# An antibody Fv against a bacterial cytochrome c

Our target is a bacterial cytochrome c, and our binder is an antibody Fv, with residues numbered sequentially along each chain.

Here is the target: MRSRLAWMTLATWLLFSGCGGPDADLPAHYRHLTVPAELLTSRVARERGRALFLRHCAICHGVHADGRGIRSEGLDPAPMDFTNPEFSKSVSPRRVFYWIRNGVPGTAMPAWKIFSDRETWELAAYVLSVGKAQR

And here is the starting design: VH: EVQLVESGGGLVQPGGSLRLSCAASGFTIDDYLMHWVRQAPGKGLEWVASILPSLGVASYADSVKGRFTISADTSKNTAYLQMNSLRAEDTAVYYCARPAGPFGSPIDDIWAYWGQGTLVTVSS VL: DIQMTQSPSSLSASVGDRVTITCRASQSIGSYLAWYQQKPGKAPKLLIYSASSLQSGVPSRFSGSRSGTDFTLTISSLQPEDFATYYCQQLYTAPYTFGQGTKVEIK

In silico complex, binder last:
Amino acid sequence: MRSRLAWMTLATWLLFSGCGGPDADLPAHYRHLTVPAELLTSRVARERGRALFLRHCAICHGVHADGRGIRSEGLDPAPMDFTNPEFSKSVSPRRVFYWIRNGVPGTAMPAWKIFSDRETWELAAYVLSVGKAQR
Amino acid sequence: EVQLVESGGGLVQPGGSLRLSCAASGFTIDDYLMHWVRQAPGKGLEWVASILPSLGVASYADSVKGRFTISADTSKNTAYLQMNSLRAEDTAVYYCARPAGPFGSPIDDIWAYWGQGTLVTVSS
Amino acid sequence: DIQMTQSPSSLSASVGDRVTITCRASQSIGSYLAWYQQKPGKAPKLLIYSASSLQSGVPSRFSGSRSGTDFTLTISSLQPEDFATYYCQQLYTAPYTFGQGTKVEIK
């Protein structure tokens, strides 16, 4: 169930990534966010994002960002495995920002509105970098 | 072996345009931060722009923002620098560079590989 | 932007001399600093990464060190092939700024 749902989401985004972009169904504010490219590709931002991730996210997503945190057991769907290269291939920075800020409806992923925009982008930089390092 | 070959330089008048290419071989550019660095004659090195092709995110030096666009075509394994509204101060040898490892690795900030450069001359 | 102040801008030295080139960052950059050698008409060649790590294939007479925001490239015994211009670069954050360069001339 969880694996099939995760694959369906990734496959859907792969089919549209070359044509309309994965942002087409985001609320307008998020579709038009200015993506801070310098921050997203910055090693310092990824290090800061990793620190935030370990403090707040790893309990579910795992210290290795593999979806196997100590509170991941029994979650349906399972927490996202960011080490999967298909994640960063198919998921846009704006989508990750949106998910961190608002949570993922129908899942145990909560909204994280306490993070500043900069902190939310730092988290996005980290999680997007994890899957690319696996290639 | 990793190779980067720049091309597309030449003589252009102020206000003109050129597109530079950085053809990559020995690796696929998709998950590498690709950089453009320029050097005016007799001057030092200046970072110009960077792109991560798989995410489509690019960054630019202030001196070129709004005039230059970095892009990539992963099917051709090539990065590009589109240079518009060229000025005399854009006259330089343009190098592309690649880090030692892919984005996210501990060595993605070690600019180990450089092309031999392509000369752009902006002159009346 | 992080300024990299490199000194001296040029120097002359004899074969066998110990040569020291310094870079100062305008703010903390950790160890995110590289040193490059560039010969006329050629691309930069990486010598030192992460402030003090020697790149593969670079002779052991080259070394780098850090003290706070001050970084040093040392050539322990200058050789004739070390005639070049040397640059530091910070890799901490964009814009990835370079020092202005140090031209080393050998007598």

Every structure and binding outcome we will look at is computed, not measured.

The Fv sits on a mostly helical, strongly basic patch. In CDR-H3, heavy-chain Asp108 and Asp109 form salt bridges with the target's Arg43, and Asp108 also reaches its Arg46. Heavy-chain Phe103 lies against target Thr41, Arg46, Ser129 and Lys132, while heavy-chain Asp31 pairs with target Lys132 and Arg135. CDR-H2 runs past the target's Ala37, Glu38, Thr41 and Leu128, and light-chain tyrosines meet its Arg43, Val44 and Glu47.

Each trial mutates the best design so far, which we will call the reference.

## CDR-H3 and the loops around it

We begin with heavy-chain Trp111Phe. Predicted affinity stands about level with that of the reference. Neither ring makes steady contact with the target, so the smaller aromatic seems to serve equally well here. We keep the starting design.

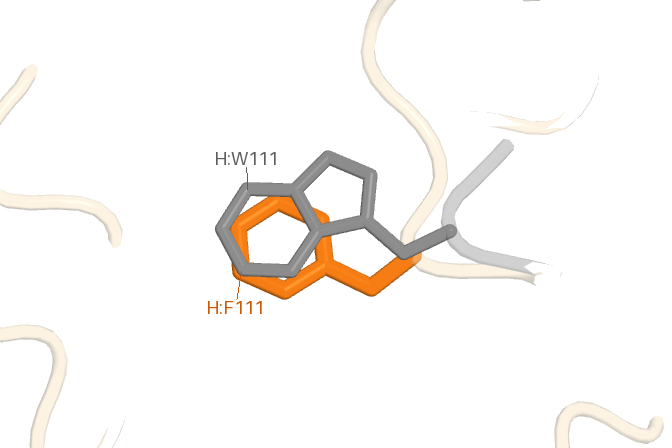
Heavy-chain Trp111Phe, with the old side chain gray and the new one orange; target residues, blue in these close-ups, are too distant to appear here. Here and below, any dashes link polar atoms that lie close in one sampled model; only those that persist from model to model count as bonds in the text.

Next comes heavy-chain Ser54Leu/Leu55Asn/Pro106Tyr with light-chain Tyr32Gly. This mutant should bind far less avidly than the reference. In the reference, Ser54 hydrogen-bonds to target Lys132, Leu55 rests on target Leu128 and Lys132, and the Pro106 backbone bonds to target Arg43. Tyr32 covers that arginine and bonds to target Glu47. The mutant cannot be placed reliably, perhaps because it loses both nonpolar surface and hydrogen-bonding groups, and we leave it behind.

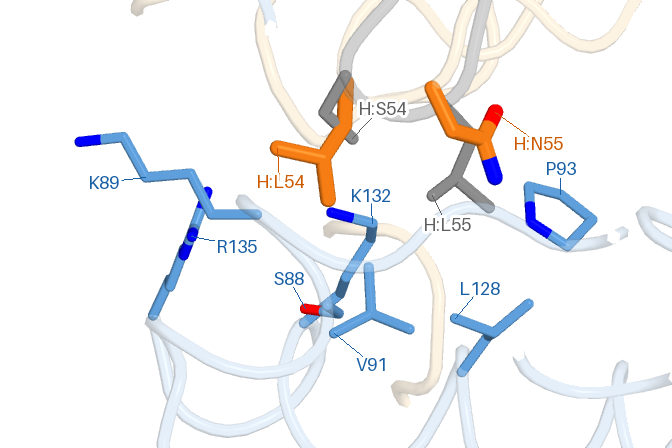
Heavy-chain Leu55Asn and Ser54Leu, laid onto the reference pose near target Ser88, Leu128 and Lys132.

Now take heavy-chain Ser54Ala/Phe103Leu/Asp108Ser/Asp109Ser. These mutations make predicted binding much weaker. Serines cannot supply the charge that the aspartates offer target Arg43 and Arg46, leucine lacks the broad face of Phe103, and alanine has no hydroxyl for target Lys132. No convincing pose emerges. Lost charge pairing is a plausible cause, though we cannot separate it from the rest. The reference stays.

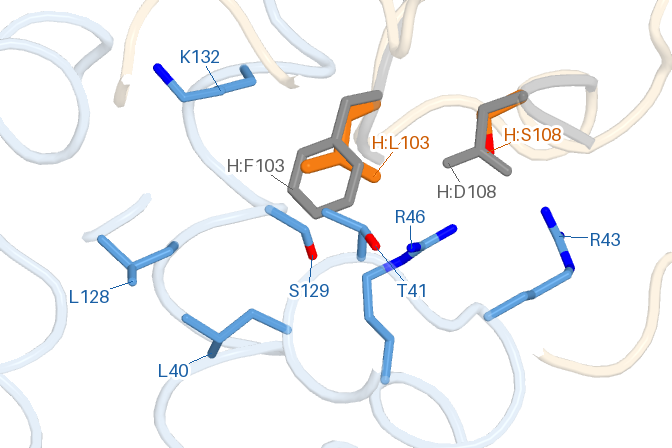
Heavy-chain Phe103Leu and Asp108Ser, laid onto the reference pose beside target Thr41, Arg43, Arg46 and Lys132.

## CDR-L3 and the heavy-chain loops

Our next trial is light-chain Thr93Ile. Predicted affinity stands above that of the reference. The threonine has no steady partner, whereas isoleucine packs against target Glu38 and Ser42. Replacing a hydroxyl with a longer hydrocarbon branch probably lets this position reach their carbon atoms. This becomes our reference.

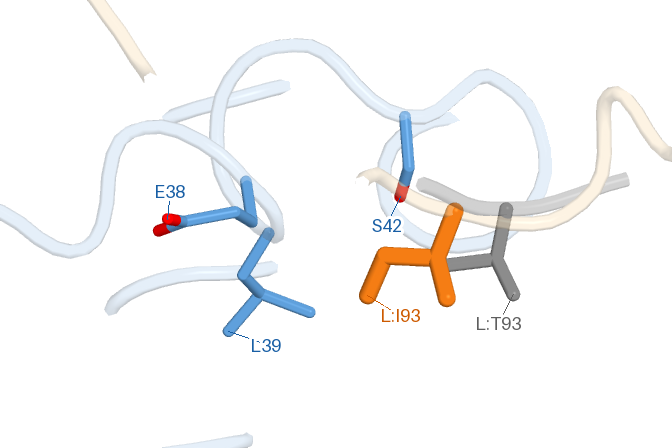
Light-chain Thr93Ile beside target Glu38, Leu39 and Ser42.

To that we add heavy-chain Ser59His/Phe103Gln/Asp109Glu and light-chain Tyr92Met. The mutant is expected to bind far less avidly than the reference. Ser59 lies against target Glu38, and Tyr92 now both touches target Val44 and hydrogen-bonds to target Arg48, a bond methionine is poorly equipped to make. Glutamine removes the central ring at 103, and glutamate keeps the charge facing target Arg43 but lengthens its reach. With no dependable pose, we cannot apportion the loss, and the set is dropped.

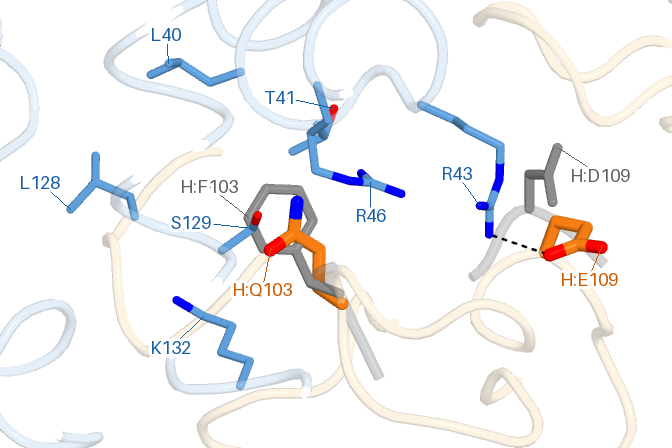
Heavy-chain Phe103Gln and Asp109Glu, shown with target Thr41, Arg43, Arg46 and Lys132.

Consider heavy-chain Ala58Gly on its own. It makes modelled binding weaker. Either residue only grazes target Ala37. Elsewhere, the heavy-chain Ser105 backbone gains a hydrogen bond to target Arg43, while light-chain Ile93 loses its packing against target Glu38. Glycine may let CDR-H2 shift, but the local contacts do not explain the result. We keep the reference.

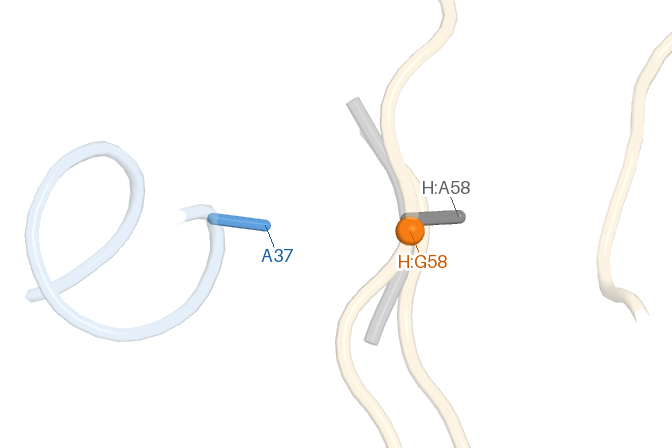
Heavy-chain Ala58Gly next to target Ala37.

The following trial combines heavy-chain Leu33Tyr/Ala58Gly/Phe103Gly with light-chain Tyr32Ser. Computed affinity falls far below that of the reference. Leu33 and Phe103 both meet target Thr41 in the reference, and Tyr32 spans target Arg43, Val44 and Glu47. Stripping away the rings at 103 and 32 probably leaves hollows, while tyrosine at 33 may crowd the threonine. The mutant finds no trustworthy placement to test those ideas, and we set it aside.

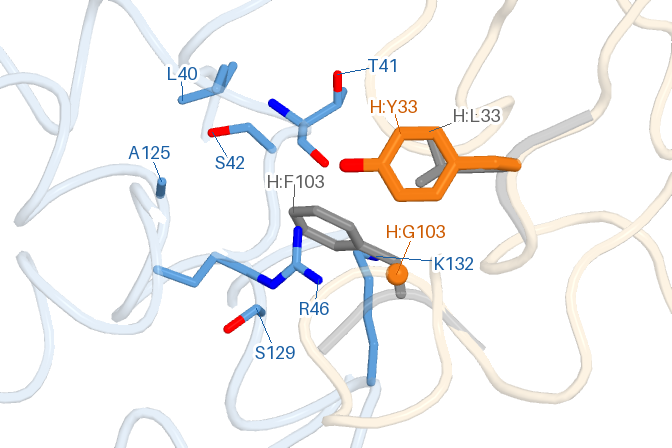
Heavy-chain Phe103Gly and Leu33Tyr, laid onto the reference pose near target Thr41, Arg46, Ser129 and Lys132.

## Around the target's Thr41

We turn to heavy-chain Leu52Ala. This mutant should bind more avidly than the reference. Leu52 touches target Thr41 in the starting design but has no steady contact in the current reference, and alanine just brushes that threonine. Target Lys132 actually loses its packing with heavy-chain Asp31 and Leu55, and its hydrogen bond with heavy-chain Ser54. Less bulk may help the loop settle, though the contacts themselves do not account for the gain. We carry Ala52 forward.

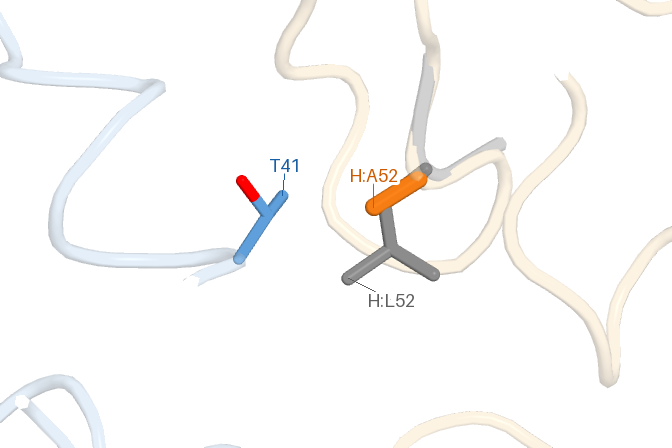
Heavy-chain Leu52Ala beside target Thr41.

Then we have heavy-chain Leu33Glu/Leu55Ile with light-chain Ile93Leu/Tyr96Arg. Together they make predicted binding much weaker. Glu33 keeps the packing on target Thr41 and adds a hydrogen bond, and Arg96 bonds to that threonine's backbone, where tyrosine hardly touched. However, Ile55 only skims target Leu128, Leu93 loses the contact with target Glu38, and heavy-chain Val57 leaves target Leu40. Despite some new packing elsewhere, the hydrogen bonds may not repay those losses and the cost of burying charges. The reference stays.

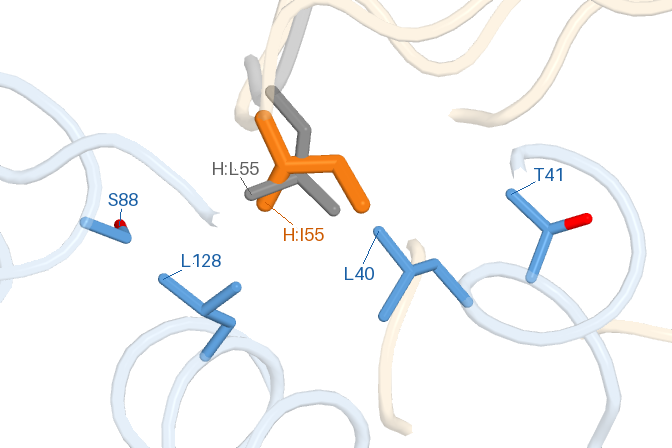
Heavy-chain Leu55Ile among target Leu40, Thr41, Ser88 and Leu128.

## Along CDR-H3 and across to CDR-H2

Now for heavy-chain Ile110Val. Predicted affinity stands roughly level with that of the reference. Neither side chain steadily contacts the target, and although neighbouring heavy-chain Asp109 gains packing against target Arg43, that brings no clear benefit. We do not adopt it.

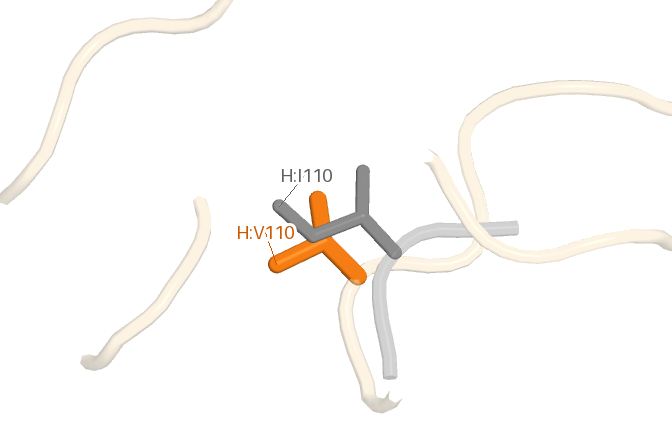
Heavy-chain Ile110Val, with no target residue near enough to draw.

Next is heavy-chain Ala58Gly/Ala100Ser/Ile110Val/Trp111Phe. The mutant is expected to bind more avidly than the reference. Position 58 still only grazes target Ala37, and the others have no steady contact before or after. Their neighbours change: heavy-chain Ser59 gains packing against target Ala37 and Glu38, and heavy-chain Phe103 against target Arg46, while light-chain Ile93 loses target Glu38.

This suggests an indirect adjustment of the loops. Ala58Gly alone was unfavorable on an earlier reference, Ile110Val and Trp111Phe were each neutral, and Ala100Ser is never tried alone, so no single mutation earns the credit. The whole set enters the reference.

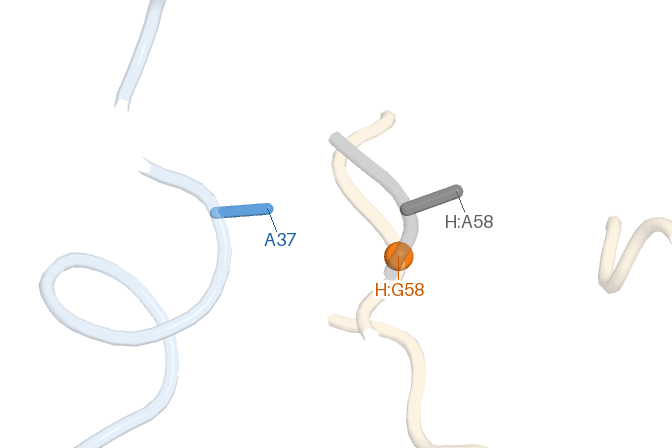
Heavy-chain Ala58Gly and the nearby target Ala37.

From there we try heavy-chain Ser105Ala/Pro106Leu/Asp108Glu/Asp109Ser. These make computed binding much weaker. In the reference, Ser105 grazes target Ala133, the Pro106 backbone bonds to target Arg43, and Asp108 and Asp109 pair with target Arg46 and Arg43, respectively. The mutations remove one charge, lengthen the other and release proline's restraint on the backbone, which could disorganize the loop. No credible pose results, and we discard the set.

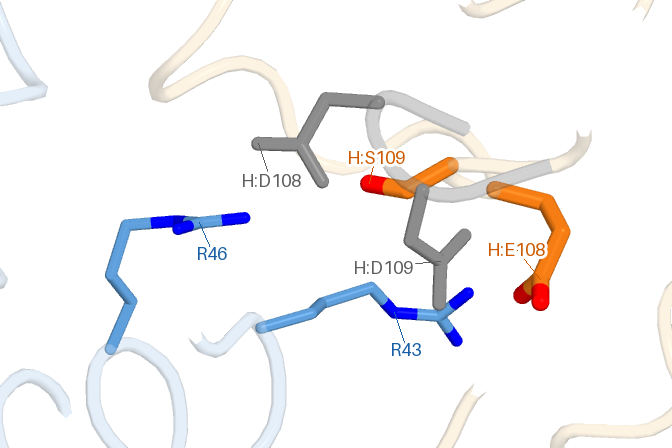
Heavy-chain Asp108Glu and Asp109Ser, laid onto the reference pose facing target Arg43 and Arg46.

Take heavy-chain Ala52Val/Ser54Gly/Gly104Arg/Pro106Met. Predicted affinity stands far below that of the reference. Yet Val52 packs against target Thr41 and Arg104 against target Lys132 and Ala133, where the old residues made only glancing contacts. Met106 keeps the backbone bond to target Arg43 and reaches target Arg46, Glu47, Arg50 and Tyr126, while position 54 remains marginal.

Meanwhile, heavy-chain Asp31 loses its salt bridge to target Lys132 and its packing on target Arg135, and heavy-chain Ser59 leaves target Glu38. An arginine beside this basic patch may be unwelcome, and the added bulk may displace the loops. We keep the reference.

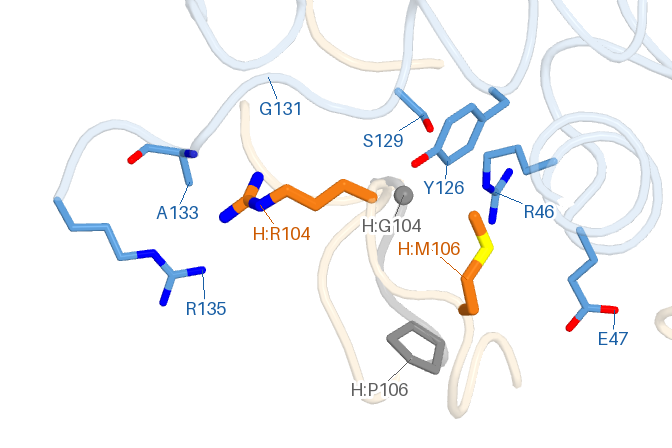
Heavy-chain Pro106Met and Gly104Arg near target Arg46, Glu47, Tyr126 and Ala133.

We come to heavy-chain Ser105Val. This mutant should bind less avidly than the reference. Valine packs against target Ala133, which serine only brushes, but heavy-chain Phe103 loses its backbone-to-backbone hydrogen bond with that same alanine. The branched side chain may hold the two backbones apart. Ser105 stays.

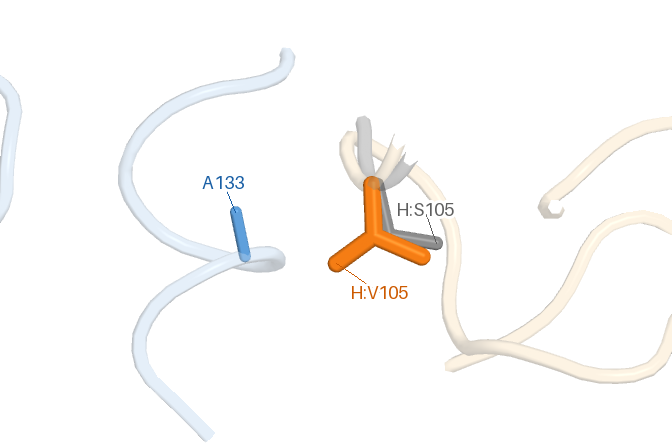
Heavy-chain Ser105Val against target Ala133.

## The whole interface

Our best design carries light-chain Thr93Ile and heavy-chain Leu52Ala/Ala58Gly/Ala100Ser/Ile110Val/Trp111Phe. It is predicted to bind far better than the starting design, with moderate confidence in the modelled interface.

Here is its sequence: VH: EVQLVESGGGLVQPGGSLRLSCAASGFTIDDYLMHWVRQAPGKGLEWVASIAPSLGVGSYADSVKGRFTISADTSKNTAYLQMNSLRAEDTAVYYCARPSGPFGSPIDDVFAYWGQGTLVTVSS VL: DIQMTQSPSSLSASVGDRVTITCRASQSIGSYLAWYQQKPGKAPKLLIYSASSLQSGVPSRFSGSRSGTDFTLTISSLQPEDFATYYCQQLYIAPYTFGQGTKVEIK

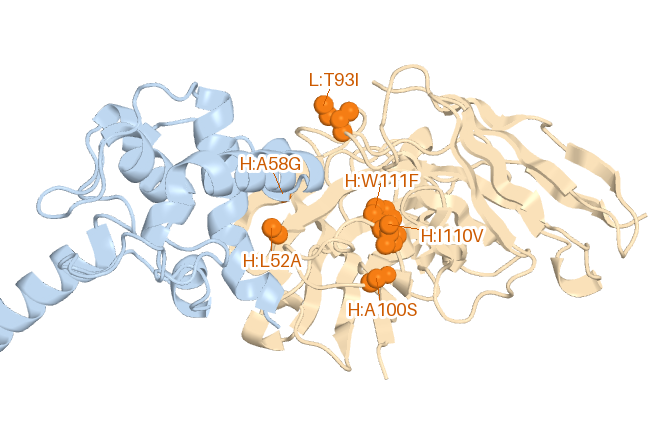
The final complex, with the target pale blue, the binder pale orange and the side chains that differ from the start as orange spheres.

So what does this target want? The predictions favor acidic side chains facing its basic ones: heavy-chain Asp109 at target Arg43, Asp108 at Arg46, Asp30 and Asp31 at Lys132, and Asp31 also at Arg135. Heavy-chain Lys65, in the framework, answers the target's Glu38.

They also favor aromatic rings: heavy-chain Phe103 against target Arg46, Ser129 and Lys132, and light-chain Tyr32 and Tyr92 over target Val44, with hydrogen bonds to its Glu47 and Arg48. Aliphatic heavy-chain Leu33, Leu55 and Val57 cover target Thr41, Leu128, Ala37 and Leu40. Most of these positions are tested only in groups or not at all, so their individual worth is inferred.

Single mutations support alanine at heavy-chain 52, serine over valine at heavy-chain 105, and isoleucine at light-chain 93, although its direct packing does not persist in the final model. The predictions argue against stripping the aromatics or the CDR-H3 charges, burying new charges around target Thr41, and adding bulk at the tip of CDR-H3, where extra contact can come at the expense of an existing hydrogen bond or salt bridge.